Shaping a nanobody against a Flavobacterium MoaD/ThiS protein

The target is a small Flavobacterium protein of the MoaD/ThiS family, whose members typically serve as sulfur carriers. The binder is a 124-residue nanobody.

Target sequence: MEINLLAFGQIAEITGKSTWKISEVEDTNALIQKLEEEFPALVKMKYSIAVNKKVVQTNTIISDKDTIALLPPFSGG

Starting nanobody: QVKLEESGGGLVQAGGSLRLSCAASERSAMRNAMAWFRQAPGAEREFVAVIGGRTGSTYYADSVKGRFTISRDNAKVTVYLQMNNLKREDTAVYFCAVSNLRTFETGLERFGYWGQGTQVTVSS

Structure prediction before any mutation:
Amino acid sequence: MEINLLAFGQIAEITGKSTWKISEVEDTNALIQKLEEEFPALVKMKYSIAVNKKVVQTNTIISDKDTIALLPPFSGG
Amino acid sequence: QVKLEESGGGLVQAGGSLRLSCAASERSAMRNAMAWFRQAPGAEREFVAVIGGRTGSTYYADSVKGRFTISRDNAKVTVYLQMNNLKREDTAVYFCAVSNLRTFETGLERFGYWGQGTQVTVSS
Repeated sequence: MEINLLAFGQIAEITGKSTWKISEVEDTNALIQKLEEEFPALVKMKYSIAVNKKVVQTNTIISDKDTIALLPPFSGG
Repeated sequence: QVKLEESGGGLVQAGGSLRLSCAASERSAMRNAMAWFRQAPGAEREFVAVIGGRTGSTYYADSVKGRFTISRDNAKVTVYLQMNNLKREDTAVYFCAVSNLRTFETGLERFGYWGQGTQVTVSS
């Protein structure tokens, strides 16, 4: 199982890359844990996750070949 | 529901050492990231260290790096914080926390289950 990651803005600065692939991630909560273990500066950072172009608001299952975008916080207010 | 119980706090002279323990009520908690935080009187709660449940990777606040070590014992369902070369600035209530894999959050707000805290006091 392999998924595509896209990182934007401050997230890409922390990761040092804007696109890459990862494996063995069953859902977005597991993804968050893996990212923060790999890139510790993300531990303190709020960001949004989009699965296949849809921003998710709850823990979401990740399927093979999904594209996941990591988005810095947006001003909504 | 995960319950966490900290122990090992106490009074210690500057330069001394303490080892804190955090026992979890459920073995499944050890699959989650577990962290130590601290709060001095009148201050905001401050991140100290985290250990990853999947890889066991560790990450430390700059103020404790090189002096504190987080570790885990899966058989005892326990996470430890070894604190060496303690300074007066380390005086605080230390809290153990575990991330909530069922709550969709990023950042420090993922730590949704907390212990009661254990007092560490470093005398000069």

The site spans a helical stretch of the target from T28 to K44, the loop from M45 to Y47, strand residue I49 and a loop from V56 to N59. The nanobody approached it mainly through CDR2 and CDR3. Numbering runs sequentially along each chain, without an antibody scheme, and every substitution is in the nanobody. All structures and outcomes here were computed, and none was tested in the lab.

Design 1. F104->I, in CDR3, was predicted to bind more weakly than the starting nanobody. The phenylalanine had nestled among target residues T28, I32, I49 and V56 through N59. With isoleucine, no reliable complex emerged, suggesting that a smaller, branched side chain could not replace the broad ring.

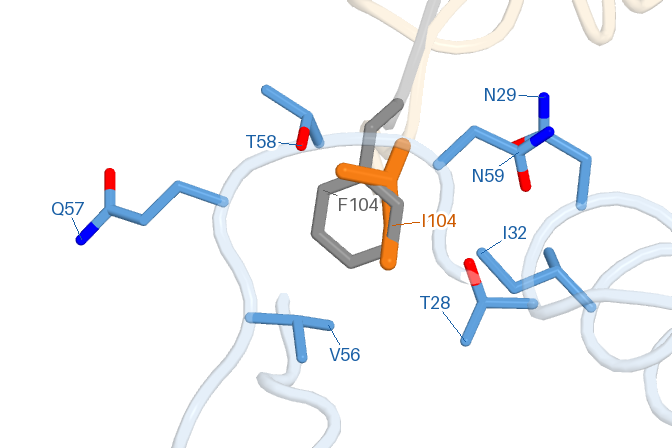
F104->I near target T28, I32 and V56 through N59, with the old side chain gray, the new one orange and target residues blue. The close-ups each come from a single predicted structure, whose polar contacts are dashed; the discussion ignores those that don't recur across predictions.

Design 2. T106->L, also in CDR3, underperformed in silico. Threonine had touched the target's I32, K46 and Y47 and hydrogen-bonded to the Y47 backbone. Leucine is bulkier and has no hydroxyl, either of which might explain why its binding mode was uncertain.

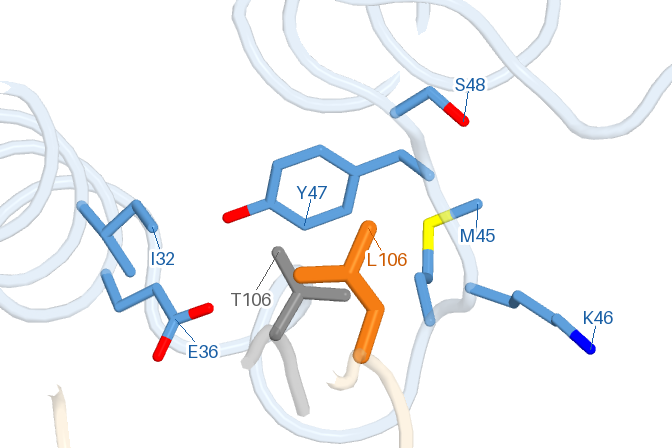
T106->L beside target I32, K46 and Y47.

Design 3. G52->F, in CDR2, was predicted to bind more tightly and became the best design so far. Glycine had only grazed the target's E37, whereas the ring lay against E36, E37, P40 and V43, and nanobody Y59 also reached V43. Filling this space apparently outweighed losing the backbone hydrogen bonds from nanobody G53 and T55 to E37.

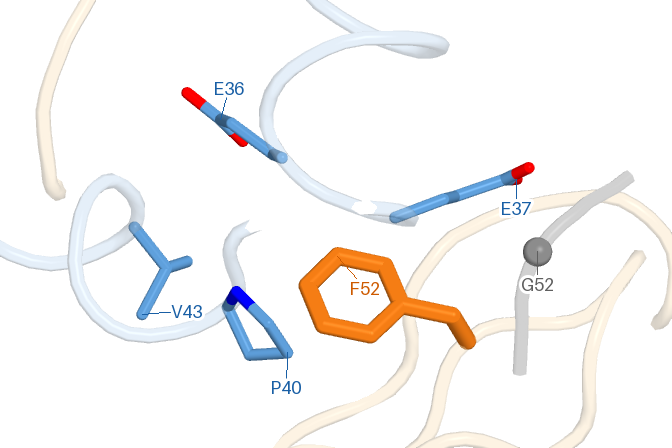
G52->F with target E36, E37, P40 and V43.

Design 4. R31->N/G107->F/R110->N, across CDR1 and CDR3, fell far below the best design so far in silico and yielded no dependable complex. R31 had only brushed the target's Q33, but G107 had bonded backbone to backbone with M45, and R110 had touched I32 and formed a salt bridge with E36. Crowding at 107 and the lost charge at 110 are both plausible causes.

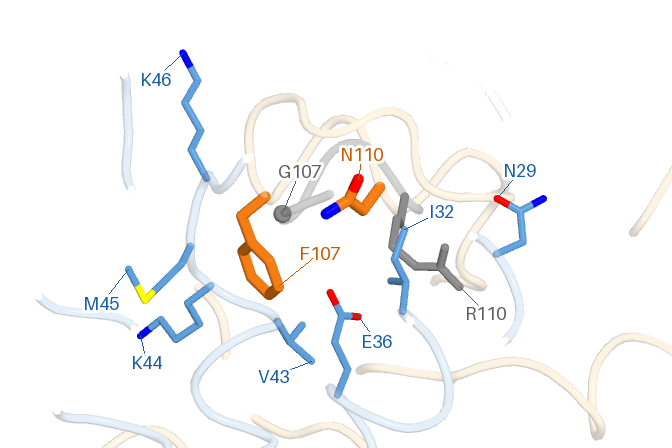
G107->F/R110->N near target I32, E36 and M45.

Design 5. F52->K was predicted to bind much more weakly, with no trustworthy placement on the target. A positive charge might seem suited to the target's E36 and E37, but the ring had also covered P40 and V43. A thin, charged side chain was probably a poor cover for that patch.

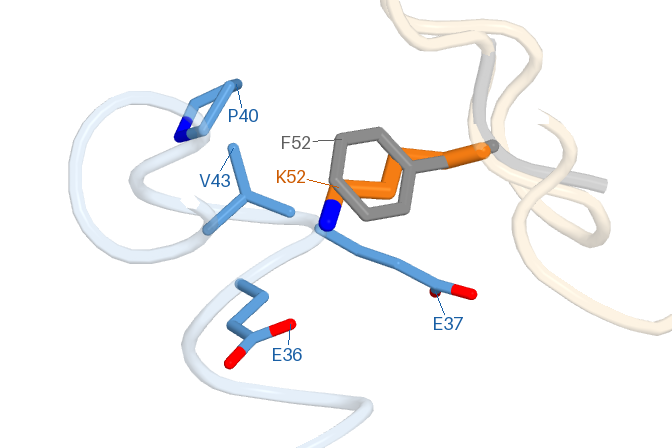
F52->K laid onto the earlier design's pose, with target E36, E37, P40 and V43.

Design 6. S99->E, in CDR3, outperformed the best design so far by a wide margin in silico and was kept. Serine had made no lasting contact, while glutamate hydrogen-bonded to the target's Q33, despite lying near the like-charged E36. Nanobody N32 also bonded to Q33, the R54 backbone bonded to E37, and L101 settled against N29. The benefit may have come from this wider adjustment.

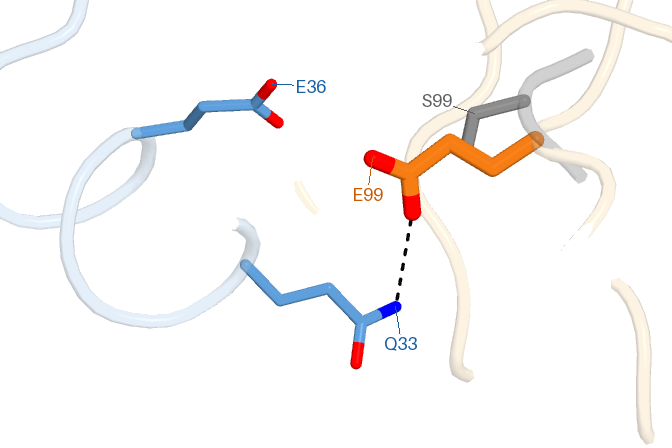
S99->E beside target Q33 and E36.

Design 7. With F52->Y, predicted binding was far weaker, and the nanobody found no convincing position. Tyrosine adds only a hydroxyl to the ring that had rested on the target's E36, E37, P40 and V43. Together with lysine, this suggests a snug space that tolerates polar tips poorly.

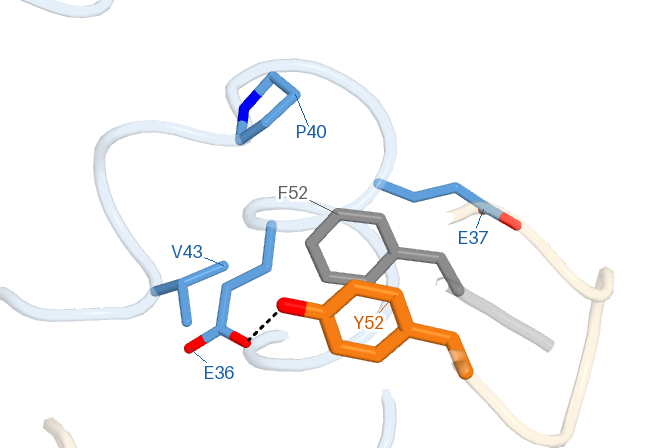
F52->Y among target E36, E37, P40 and V43.

Design 8. R54->S, in CDR2, underperformed in silico. Arginine had leaned on the target's E37 and bonded to it through the backbone, though near the like-charged K34. Serine made a hydrogen bond to E37 but gave up the close packing, which may have mattered. The bonds from nanobody N32 and E99 to Q33 also disappeared, as did L101's side-chain contact with N29.

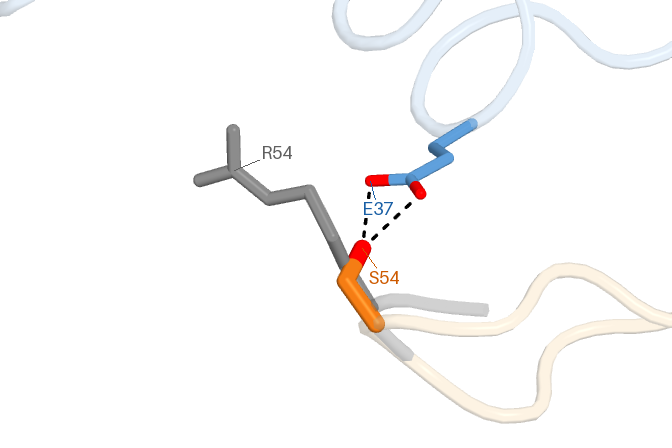
R54->S next to target E37.

Design 9. T55->R, in CDR2, left predicted binding about the same and was not kept. Arginine retained threonine's packing and backbone bond with the target's E37 but lost the side-chain hydrogen bond. New backbone bonds, from nanobody G56 to E37 and T106 to K46, may have compensated.

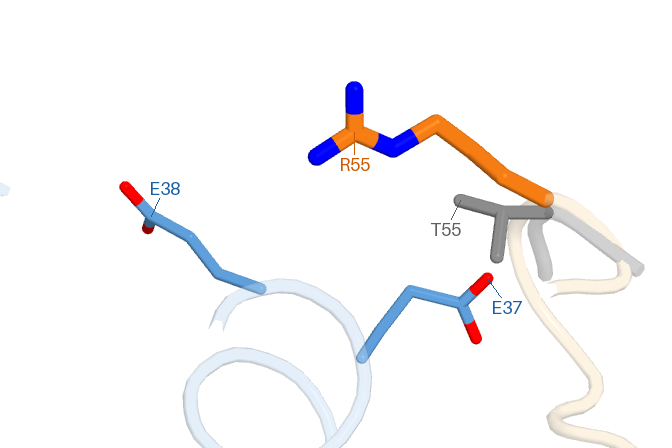
T55->R near target E37 and E38.

Design 10. R54->I/S57->K/N100->D, across CDR2 and CDR3, was predicted to bind more tightly, and all three were carried forward. Isoleucine preserved arginine's contacts with the target's E37 without a charge near K34. Where serine had hardly reached E37, lysine formed a salt bridge with E38, bonded to its backbone and touched P40. Position 100 made no steady contact either way. Nanobody R31 gained a hydrogen bond to Q33, and G53 and T55 gained bonds to E37. The three contacts lost elsewhere in design 8 vanished here too, so they seem dispensable in this setting.

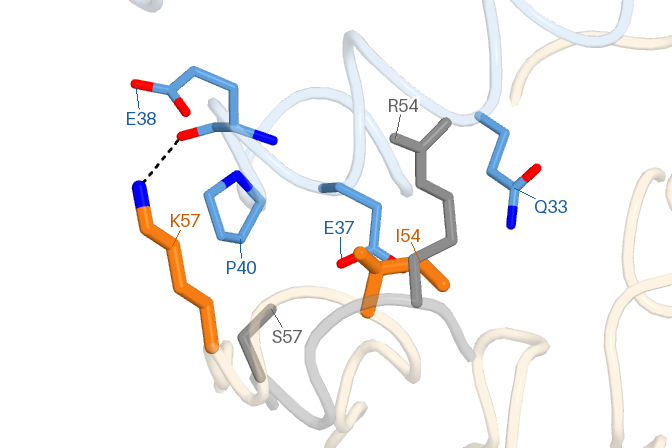
R54->I/S57->K with target Q33, E37, E38 and P40.

Design 11. K57->G gave weaker predicted binding. Glycine lost lysine's hold on the target's E38 and P40, and contacts from nanobody T55 to the E37 backbone, R102 to N29 and L108 to V43 went too. This supports a contribution from lysine in design 10, although glycine's flexibility could also have hurt.

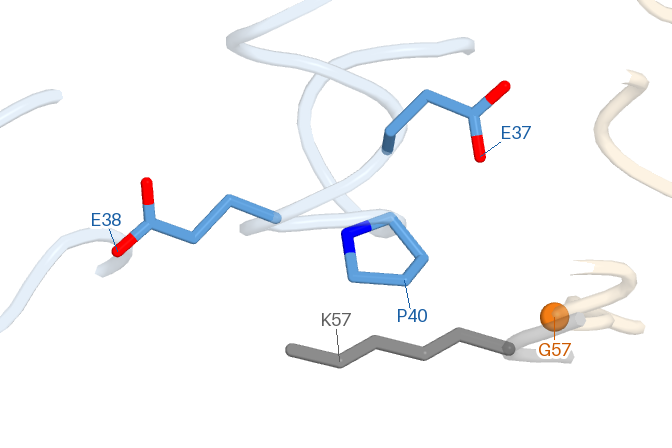
K57->G near target E37, E38 and P40.

Design 12. G53->D/K57->R/R110->N underperformed badly in silico, leaving no credible complex. Aspartate put a negative charge where glycine's backbone had bonded to the target's E37, arginine replaced the lysine paired with E38, and asparagine removed the charge paired with E36. Both designs containing R110->N fared very poorly, but neither isolated it.

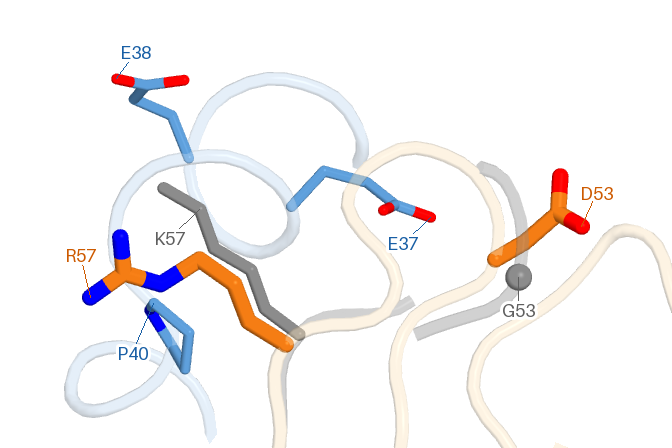
G53->D/K57->R laid onto the earlier design's pose, with target E37, E38 and P40.

Design 13. T58->V, in CDR2, made no clear difference in silico and was left behind. Both similarly shaped residues only skimmed the target's P40, so the hydroxyl probably contributed little.

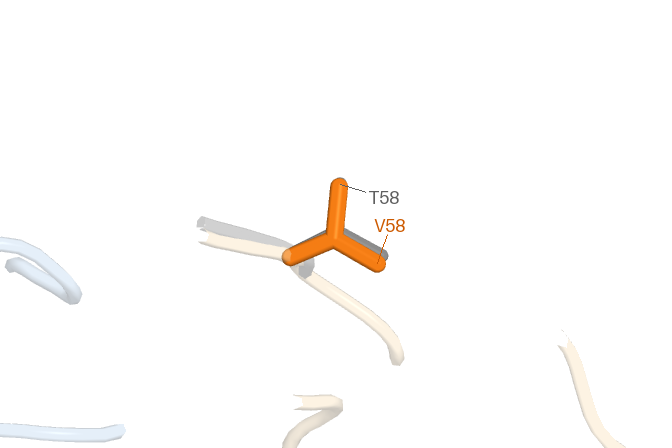
T58->V, with no target residue close enough to be drawn.

Design 14. L101->P/T103->L, in CDR3, outperformed the best design so far in silico and replaced it. Proline kept the backbone hydrogen bond to the target's N29 but lost leucine's contact with Q33, while position 103 remained at the fringe of N29. These contacts do not explain the gain, though proline may have stiffened the loop.

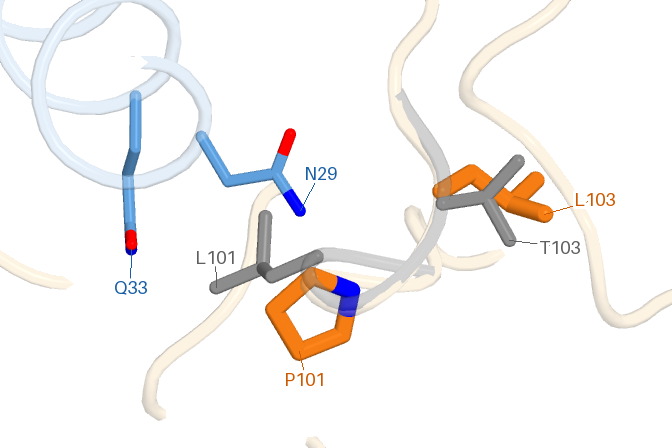
L101->P/T103->L beside target N29 and Q33.

Design 15. G53->A/G56->E/L108->P, across CDR2 and CDR3, was predicted to bind more weakly. Alanine kept the backbone bond to the target's E37, and position 56 stayed marginal to that residue. Proline, which has no backbone NH, still touched K44 but lost leucine's backbone bond and packing with V43. Nanobody V50 gained contact with V43, while R31 lost its bond to Q33. Proline is a plausible cause, but was not tried alone.

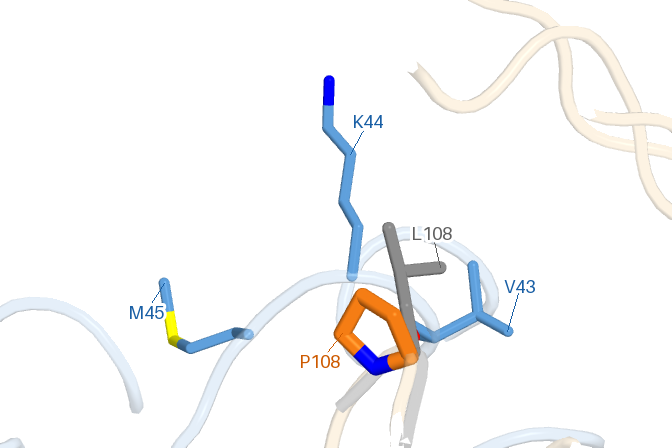
L108->P with target V43, K44 and M45.

Design 16. For F104->L/F111->N, both in CDR3, predicted binding was much weaker and no reliable complex formed. The first ring had sat among the target's T28, I32 and V56 through N59, and the second against V43. Losing nonpolar contact at either place could be responsible, and the result echoes design 1.

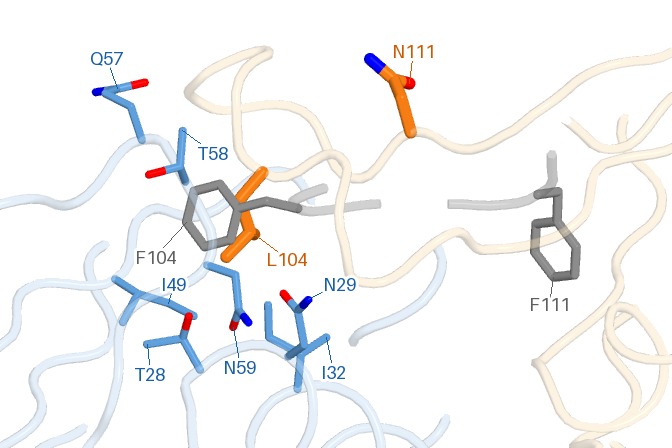
F104->L/F111->N, with target T28, I32, I49 and Q57 through N59 among the residues drawn.

Design 14 was the best overall, with a confidently modelled interface and far tighter predicted binding than the start. It carried G52->F/R54->I/S57->K/S99->E/N100->D/L101->P/T103->L.

Final nanobody: QVKLEESGGGLVQAGGSLRLSCAASERSAMRNAMAWFRQAPGAEREFVAVIFGITGKTYYADSVKGRFTISRDNAKVTVYLQMNNLKREDTAVYFCAVEDPRLFETGLERFGYWGQGTQVTVSS

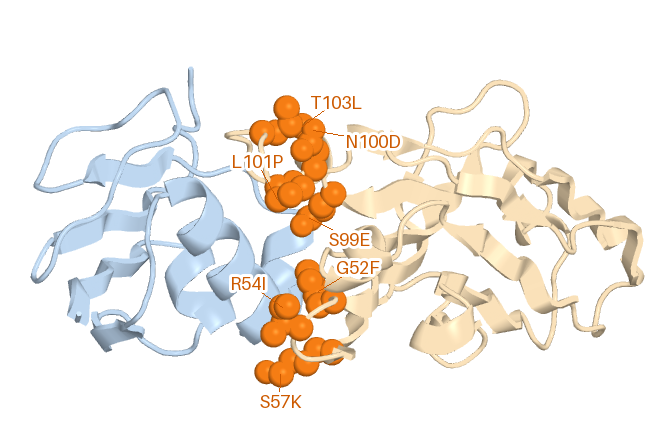
The final complex, with the target pale blue, the nanobody pale orange and side chains that differ from the start as orange spheres.

Against this target, the predictions favor two phenylalanines on the binder: F52 over the target's E36, E37, P40 and V43, and F104 between I32 and the V56 to N59 loop. They favor a small hydroxyl-bearing residue at binder position 106 to bond with the Y47 backbone, lysine at 57 to pair with E38, and probably a side chain at 54 large enough to rest against E37. Glutamate at 99 brought a large predicted gain, although its bond to Q33 did not persist.

Less directly, they favor keeping binder G107 and L108 for backbone bonds to the target's M45 and V43, R110 for E36, F111 for V43, and the P101/L103 pair. Binder positions 55 and 58 each tolerated the one substitution tried. The changes to avoid are polar tips at 52, smaller aliphatic residues at 104, leucine at 106, serine at 54 and glycine at 57.